Target, PhnG of the phosphonate C-P lyase system from Eubacteriales: MNRRERTAVLAGARTEEVKDAAKEIRESCEIQILKQPQKTLVMVKVRESVKKSLFYLGEVLATECMVTVNGIKGASVMAGDDFEKCISAAIIDGYLNDASNDHRAVLEKIEKLKEKQEKAREKLNRQLRKSKVNFNVMGEQ

Starting design, a 70-residue minibinder: DDDDFDELAAAAIVASLRRRLMKLVLKLPDDGELEVIFRRRSSDDDDDSEVYVRLLRSGDGVTVTLYASN

Predicted structure:
Amino acid sequence: MNRRERTAVLAGARTEEVKDAAKEIRESCEIQILKQPQKTLVMVKVRESVKKSLFYLGEVLATECMVTVNGIKGASVMAGDDFEKCISAAIIDGYLNDASNDHRAVLEKIEKLKEKQEKAREKLNRQLRKSKVNFNVMGEQ
Amino acid sequence: DDDDFDELAAAAIVASLRRRLMKLVLKLPDDGELEVIFRRRSSDDDDDSEVYVRLLRSGDGVTVTLYASN
Repeated sequence: MNRRERTAVLAGARTEEVKDAAKEIRESCEIQILKQPQKTLVMVKVRESVKKSLFYLGEVLATECMVTVNGIKGASVMAGDDFEKCISAAIIDGYLNDASNDHRAVLEKIEKLKEKQEKAREKLNRQLRKSKVNFNVMGEQ
Repeated sequence: DDDDFDELAAAAIVASLRRRLMKLVLKLPDDGELEVIFRRRSSDDDDDSEVYVRLLRSGDGVTVTLYASN
């Protein structure tokens, strides 16, 4: 699981799940905050392949944070204003950026979160197909 | 370092927008795709660090690929 994949999994998790994954790291490692959690806006535009049309989807409120874990830098950007989730994700990132650490316990937790999200995504895909039919009916009056 | 934030932002924001993005992708024909473009607003226009994510419709599924611009 690469850095982008684990960041996406943590972003989709509940705050308590991310805090749980960071708990042992906080208890066994020295943590410093390099950049305090702060809000930022991320502009999102979408281009589709059929018409090549570009449209503005919006701005997403996000929180960004940077820490060190035993002197190794970790960073996080998370949607919303959840300060605790952002710090915990940055701690996990710093821990996993250090090849000298034993990653197995943390990665195992992240893999379980990924599996939970994959099951929810399969359910959502089925629901969206039903919603697509419903949207067409509503758009026709 | 700046690249770190942009790639992490793209991964996290796509995850948070998954429901909306999936709705858009599933309206496309098979093999249709969305290109999602992210830019952090805290930088001025001289910073052209944009991150691109491609969501490709493949039947009833969607493949997500992250790649950096520049």

The site comprised an exposed strand of the target, the neighbouring sheet surface and flanking helices. In the starting model, the binder's first strand paired with the target backbone from L41 to S49. The binder's helix lay across target V44, V60, V77 and A79, with basic target residues R3, R4 and R121 nearby. All structures and binding outcomes described here were computed, not measured.

The mutant S43P was predicted to leave binding essentially unchanged. Neither serine nor proline made a steady contact with the target from this binder loop, and the starting design remained the current lead.

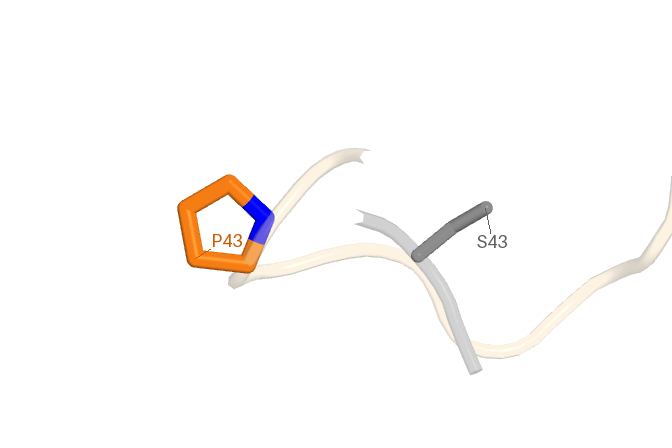
S43P, with the old binder laid onto the new pose and no target residue near enough to draw; close-ups show old side chains in gray, new ones in orange and target residues in blue. Each close-up shows one of several predicted models, with close polar atoms joined by dashes; a bond that most other predictions lack is treated as absent in the text.

A9L/S43P was predicted to improve binding and became the current lead. In the binder's helix, A9 had rested on target V77, whereas the longer leucine reached target V42. Binder A12 now met V77, and binder E7 formed a salt bridge with target R3. Because S43P alone had been neutral, the gain probably came from leucine covering more of this nonpolar surface.

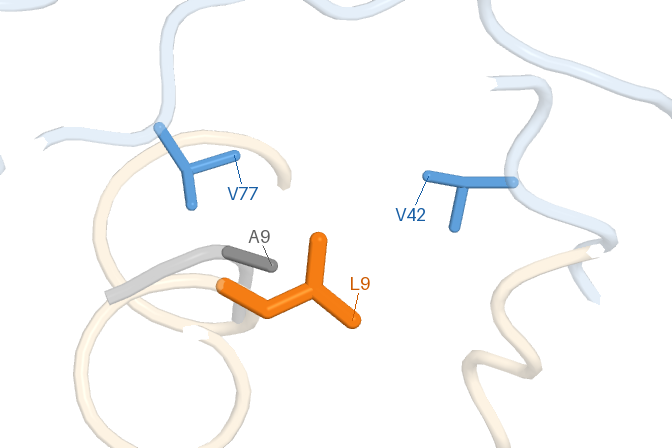
A9L with target V42 and V77.

With L21F/R40Y/R57K, the modelled interface was about as good as before. Binder F21 packed against target V44 and L57, where leucine had only grazed L57. On the binder's first strand, Y40 exchanged a salt bridge with target E64 for packing on target T40 and V42, while binder K57 lay near the like-charged target R129. Gains and losses may have cancelled, and the mutant was not kept.

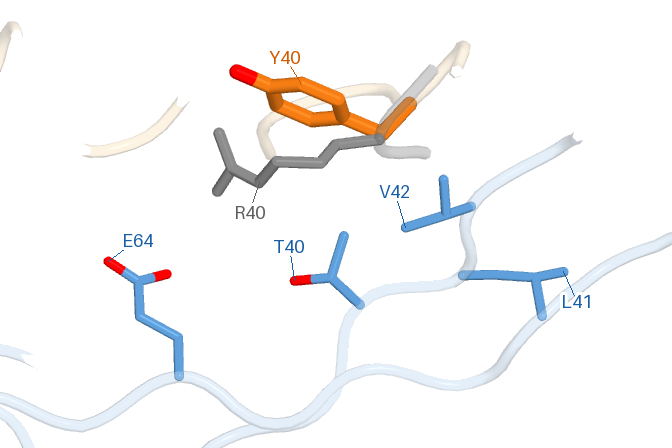
R40Y with target T40, L41, V42 and E64.

E33I/R39V/R40Y/L66I made little difference to predicted binding and was set aside. Binder I33 and V39 preserved the backbone hydrogen bonds to target S49 and M43, as strand pairing can with many side chains. Valine removed a positive charge beside target K45 but no longer packed on M43. Binder Y40 again lacked the salt bridge to target E64, and binder I66 left target R4.

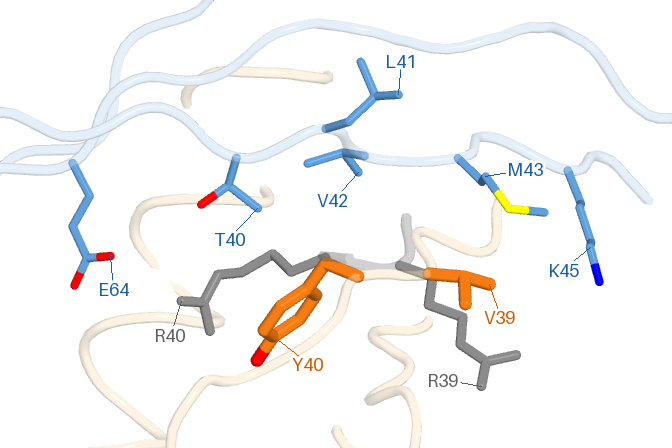
R39V and R40Y with target T40, V42, M43, K45 and E64.

For V64I, the prediction stayed level with the current lead, which was retained. The extra methylene on the binder's third strand reached target V133, where valine had no steady partner, but this peripheral contact brought no evident benefit.

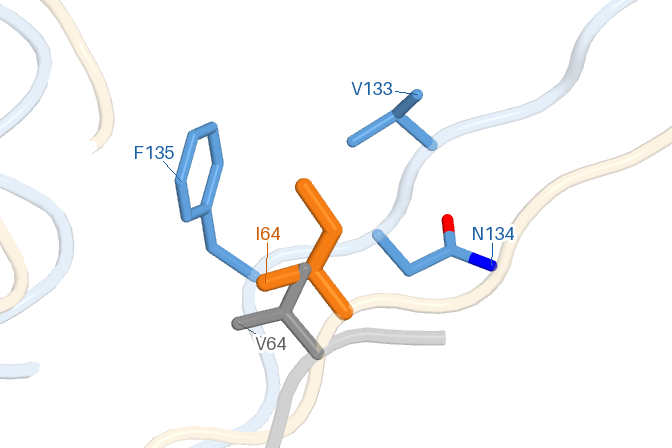
V64I with target V133, N134 and F135.

L8N/L9V/L17R was predicted to impair binding severely and was rejected. No reliable pose was obtained. In the current lead, these helix leucines had all packed on the target: L8 on R3, T7 and A75, L9 on V42, and L17 on V44 and V60. Placing polar or charged groups against this largely nonpolar surface was plausibly costly, although the substitutions could not be separated.

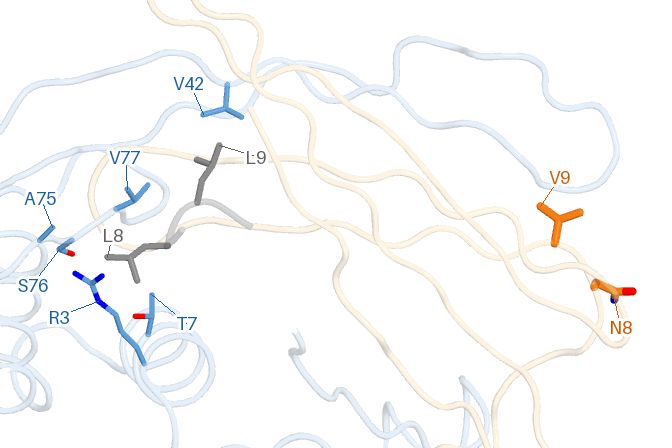
L8N and L9V laid onto the earlier pose, with target R3, T7, V42, A75 and V77.

With R39P/D60V/Y67Q, the modelled interface deteriorated sharply, and the mutant was dropped. The complex could not be placed with confidence. Binder R39 had paired its backbone with target M43, and proline, which lacks an amide hydrogen and distorts strands, was a likely cause. Binder D60 had touched target R129 and binder Y67 had no steady contact, but effects of replacing either could not be excluded.

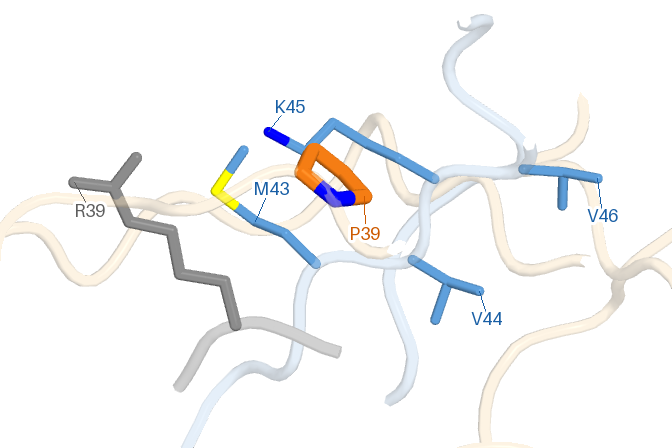
R39P laid onto the earlier pose, with target M43, V44, K45 and V46.

I37L was predicted to impair binding and was not adopted. The leucine kept the backbone hydrogen bond to target K45 and added packing against it, while binder A12 lost target V77. These contacts did not clearly explain the result; the β-branched isoleucine may simply have suited the pairing strand better.

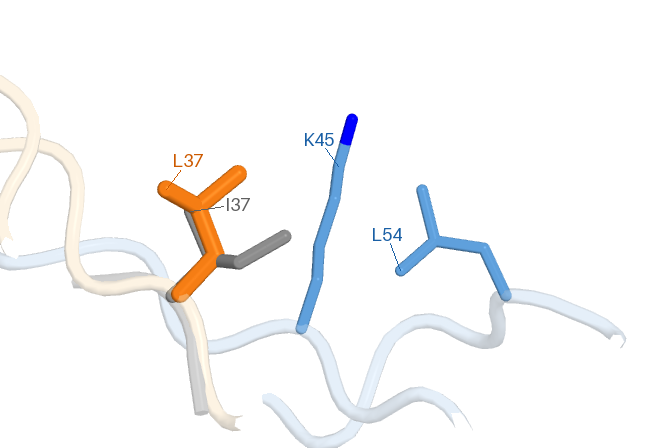
I37L with target K45 and L54.

L8E caused a large deterioration of the modelled interface and was discarded. No dependable pose remained. Binder L8 had sat against target R3, T7 and A75, and although a glutamate might seem a good partner for R3, partly burying its carboxylate probably cost more than any attraction repaid. This also suggested that losing L8 could have contributed to the L8N/L9V/L17R result.

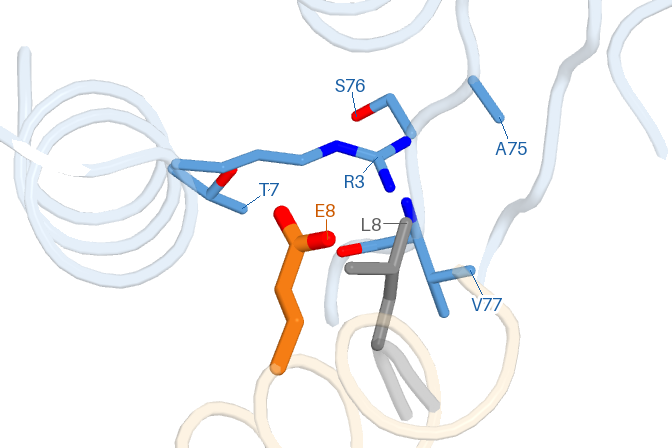
L8E with target R3, T7, A75, S76 and V77.

F5L/A11N/R18T/N70I was predicted to impair binding, so the current lead stood. Binder F5 had spread over target K35, E64, C65, M66, A75 and V77, whereas leucine only brushed V77. Binder N11 loosened the packing on target R4 and T7, T18 left target R121, and position 70 remained out of contact. Loss of the aromatic ring was a plausible cause, but was not tested alone.

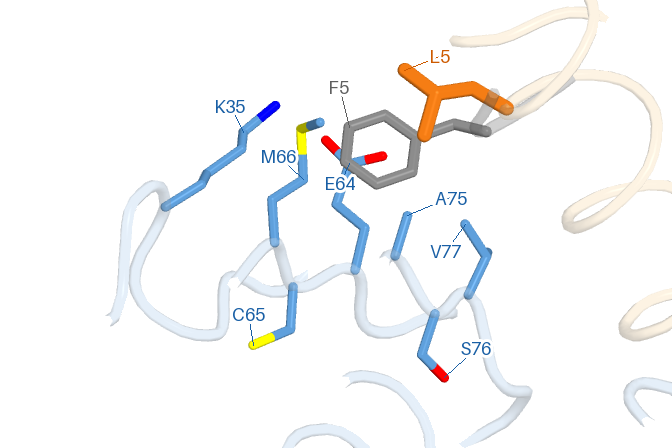
F5L with target K35, E64, C65, M66, A75 and V77.

The modelled interface deteriorated with L26F/R39E/V62I, which was not kept. Binder F26 extended its packing from target L128 to N125 and R129, and binder I62 made no steady contact. Binder E39 held the backbone bond to target M43 but lost the packing there and formed no salt bridge with target K45. Binder F5 and E7 also lost contacts, so no single cause stood out.

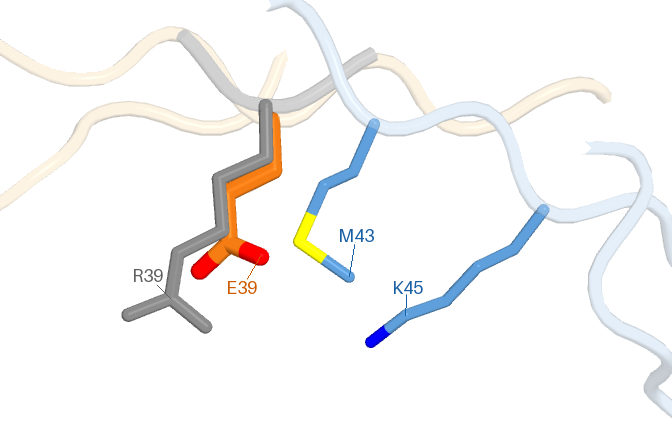
R39E with target M43 and K45.

R39I was predicted to improve binding and became the current lead. Arginine had packed on target M43 while holding a positive charge near target K45. Isoleucine kept the backbone bond and packed on both residues, and binder D44 gained a salt bridge with target K35. The benefit probably came from removing repulsion while retaining nonpolar contact, which valine and glutamate had not achieved in their respective mutants.

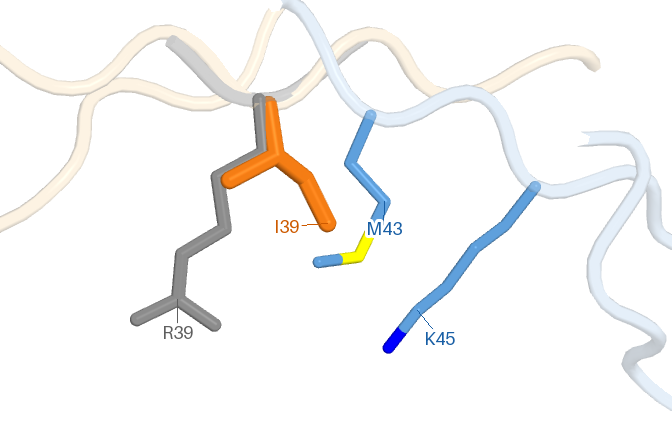
R39I with target M43 and K45.

L24V/D60E was predicted to impair binding greatly and was rejected. The mutant had no convincing pose, although binder L24 had only skimmed target L57, and binder D60 only target K130 and S131. Such light contacts did not account for so large an effect. Valine's poor fit to helices may have disturbed the binder itself.

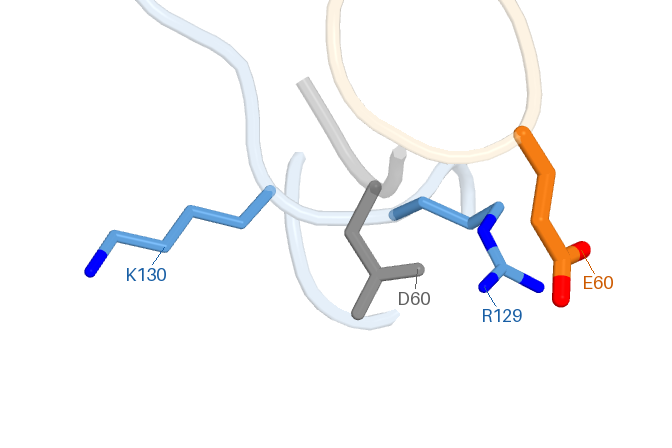
D60E laid onto the earlier pose, with target R129 and K130.

With L8M, the modelled interface deteriorated and the current lead was retained. Methionine touched the same target residues as leucine, R3, T7 and A75. Elsewhere, binder D1 and D4 lost salt bridges to target K73 and binder F5 left target K35, suggesting a less favourable seating of the start of the helix.

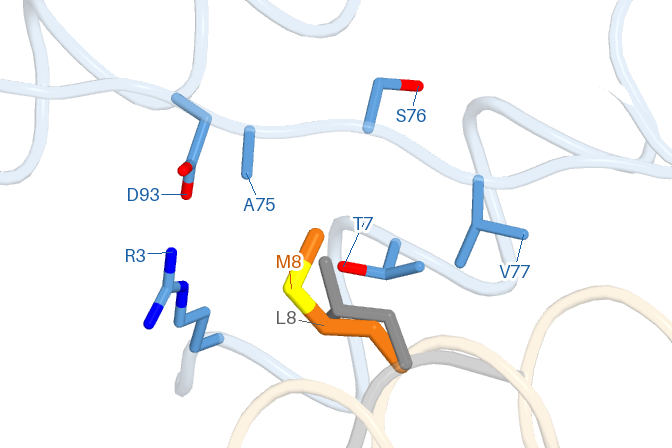
L8M with target R3, T7, A75, V77 and D93.

L8M/I13M/A68G was predicted to improve binding, and all three substitutions were carried forward. The pose shifted. Binder M13 kept target V60 and exchanged A79 for V42, M8 kept target R3 and T7 but left A75, and binder L9 gained target V77. Binder G68 lost a marginal contact with target E140. Since L8M alone had been unfavourable, the gain presumably required I13M, A68G or both, perhaps because flexible methionines let the helix settle differently.

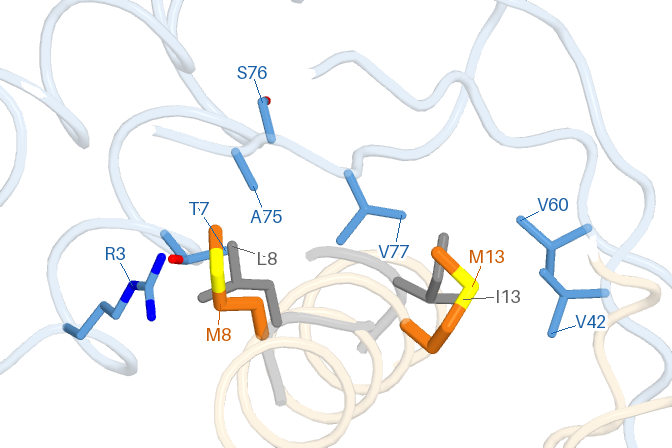
L8M and I13M with target R3, T7, V42, V60, A75 and V77.

L24M left predicted binding much the same and did not replace the current lead. Near the end of the binder's helix, methionine packed on target V46 and F55, where leucine had lightly touched V46, E48 and L57. The closer contact alone gave no clear advantage.

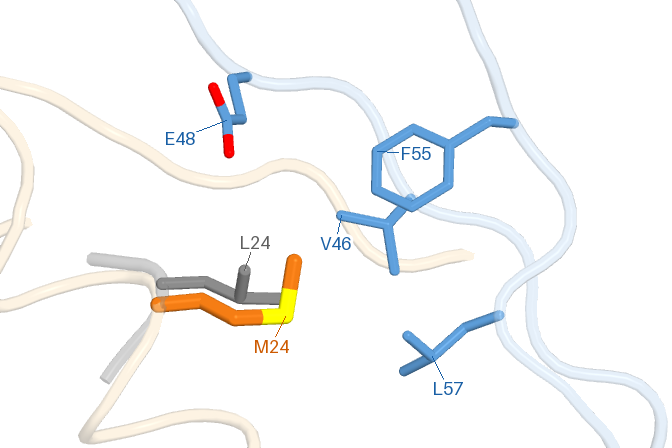
L24M with target V46, E48, F55 and L57.

With A15E/L24M/D47S/L66I, the modelled interface improved, and this mutant became the current lead. Binder A15 had only grazed target A8, whereas glutamate packed on target A11 and G12 and formed a salt bridge with target R121. Binder M24 packed on target V46 and L57, I66 reached target R4, and position 47 stayed out of contact. The new charge pair was an attractive explanation, particularly as L24M alone had been neutral, but A15E was not isolated.

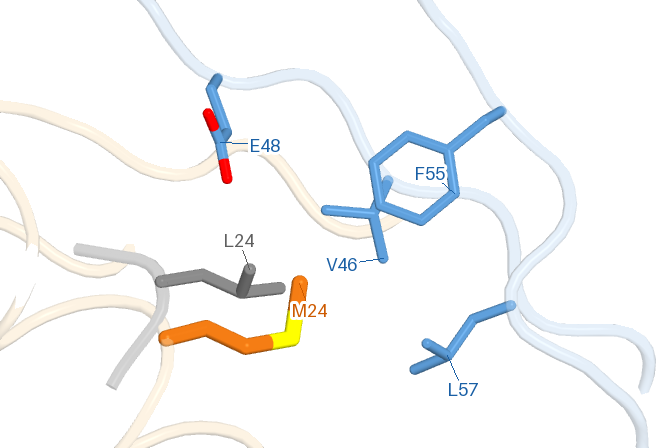
L24M with target V46, E48, F55 and L57.

D4E/S58E had no appreciable effect on predicted binding and was not adopted. Glutamate at binder position 4 made the same salt bridge to target R3 as aspartate, and binder position 58 had no steady contact with either side chain.

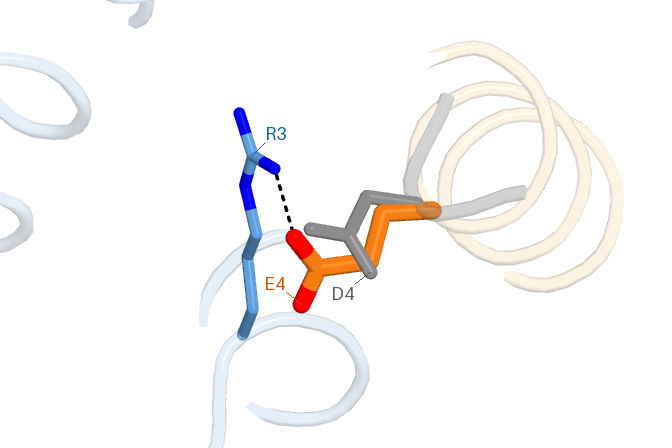
D4E with target R3.

The best design overall carried L8M/A9L/I13M/A15E/L24M/R39I/S43P/D47S/L66I/A68G. It had a confidently modelled interface and was predicted to bind far better than the starting design.

Final design: DDDDFDEMLAAAMVESLRRRLMKMVLKLPDDGELEVIFIRRSPDDDSDSEVYVRLLRSGDGVTVTIYGSN

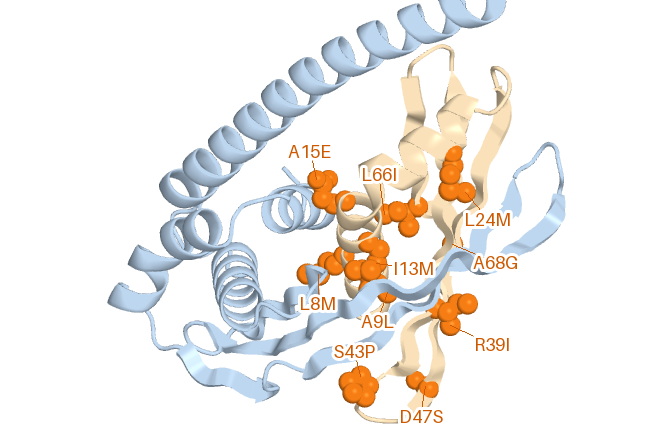
The final complex, with the target in pale blue, the binder in pale orange and side chains that differ from the start as orange spheres.

Overall, the predictions favoured a binder that paired a strand with the target's exposed edge and covered the adjacent sheet with a nonpolar helix face. On the strand, binder positions 33, 35, 37 and 39 bonded to the backbone of target S49, R47, K45 and M43. Isoleucine was preferred to leucine at 37 and to arginine at 39. On the helix, the best model used F5, M8, L9, M13 and L17 to cover target T7, V42, V44, V60, V77 and A79, with M24 on target V46 and L57. Position 8 called for a nonpolar side chain, methionine being favoured only alongside other substitutions.

Around this core, acidic binder residues D4, E7, E15, E35 and D44 met target R3, R4, R121, R47 and K35, although their individual contributions were not established. The predictions argued most directly against glutamate at binder position 8. On the weaker evidence of combined substitutions, they also disfavoured polar residues elsewhere on the helix's nonpolar face, a smaller residue at position 5, proline in the pairing strand, and L24V together with D60E.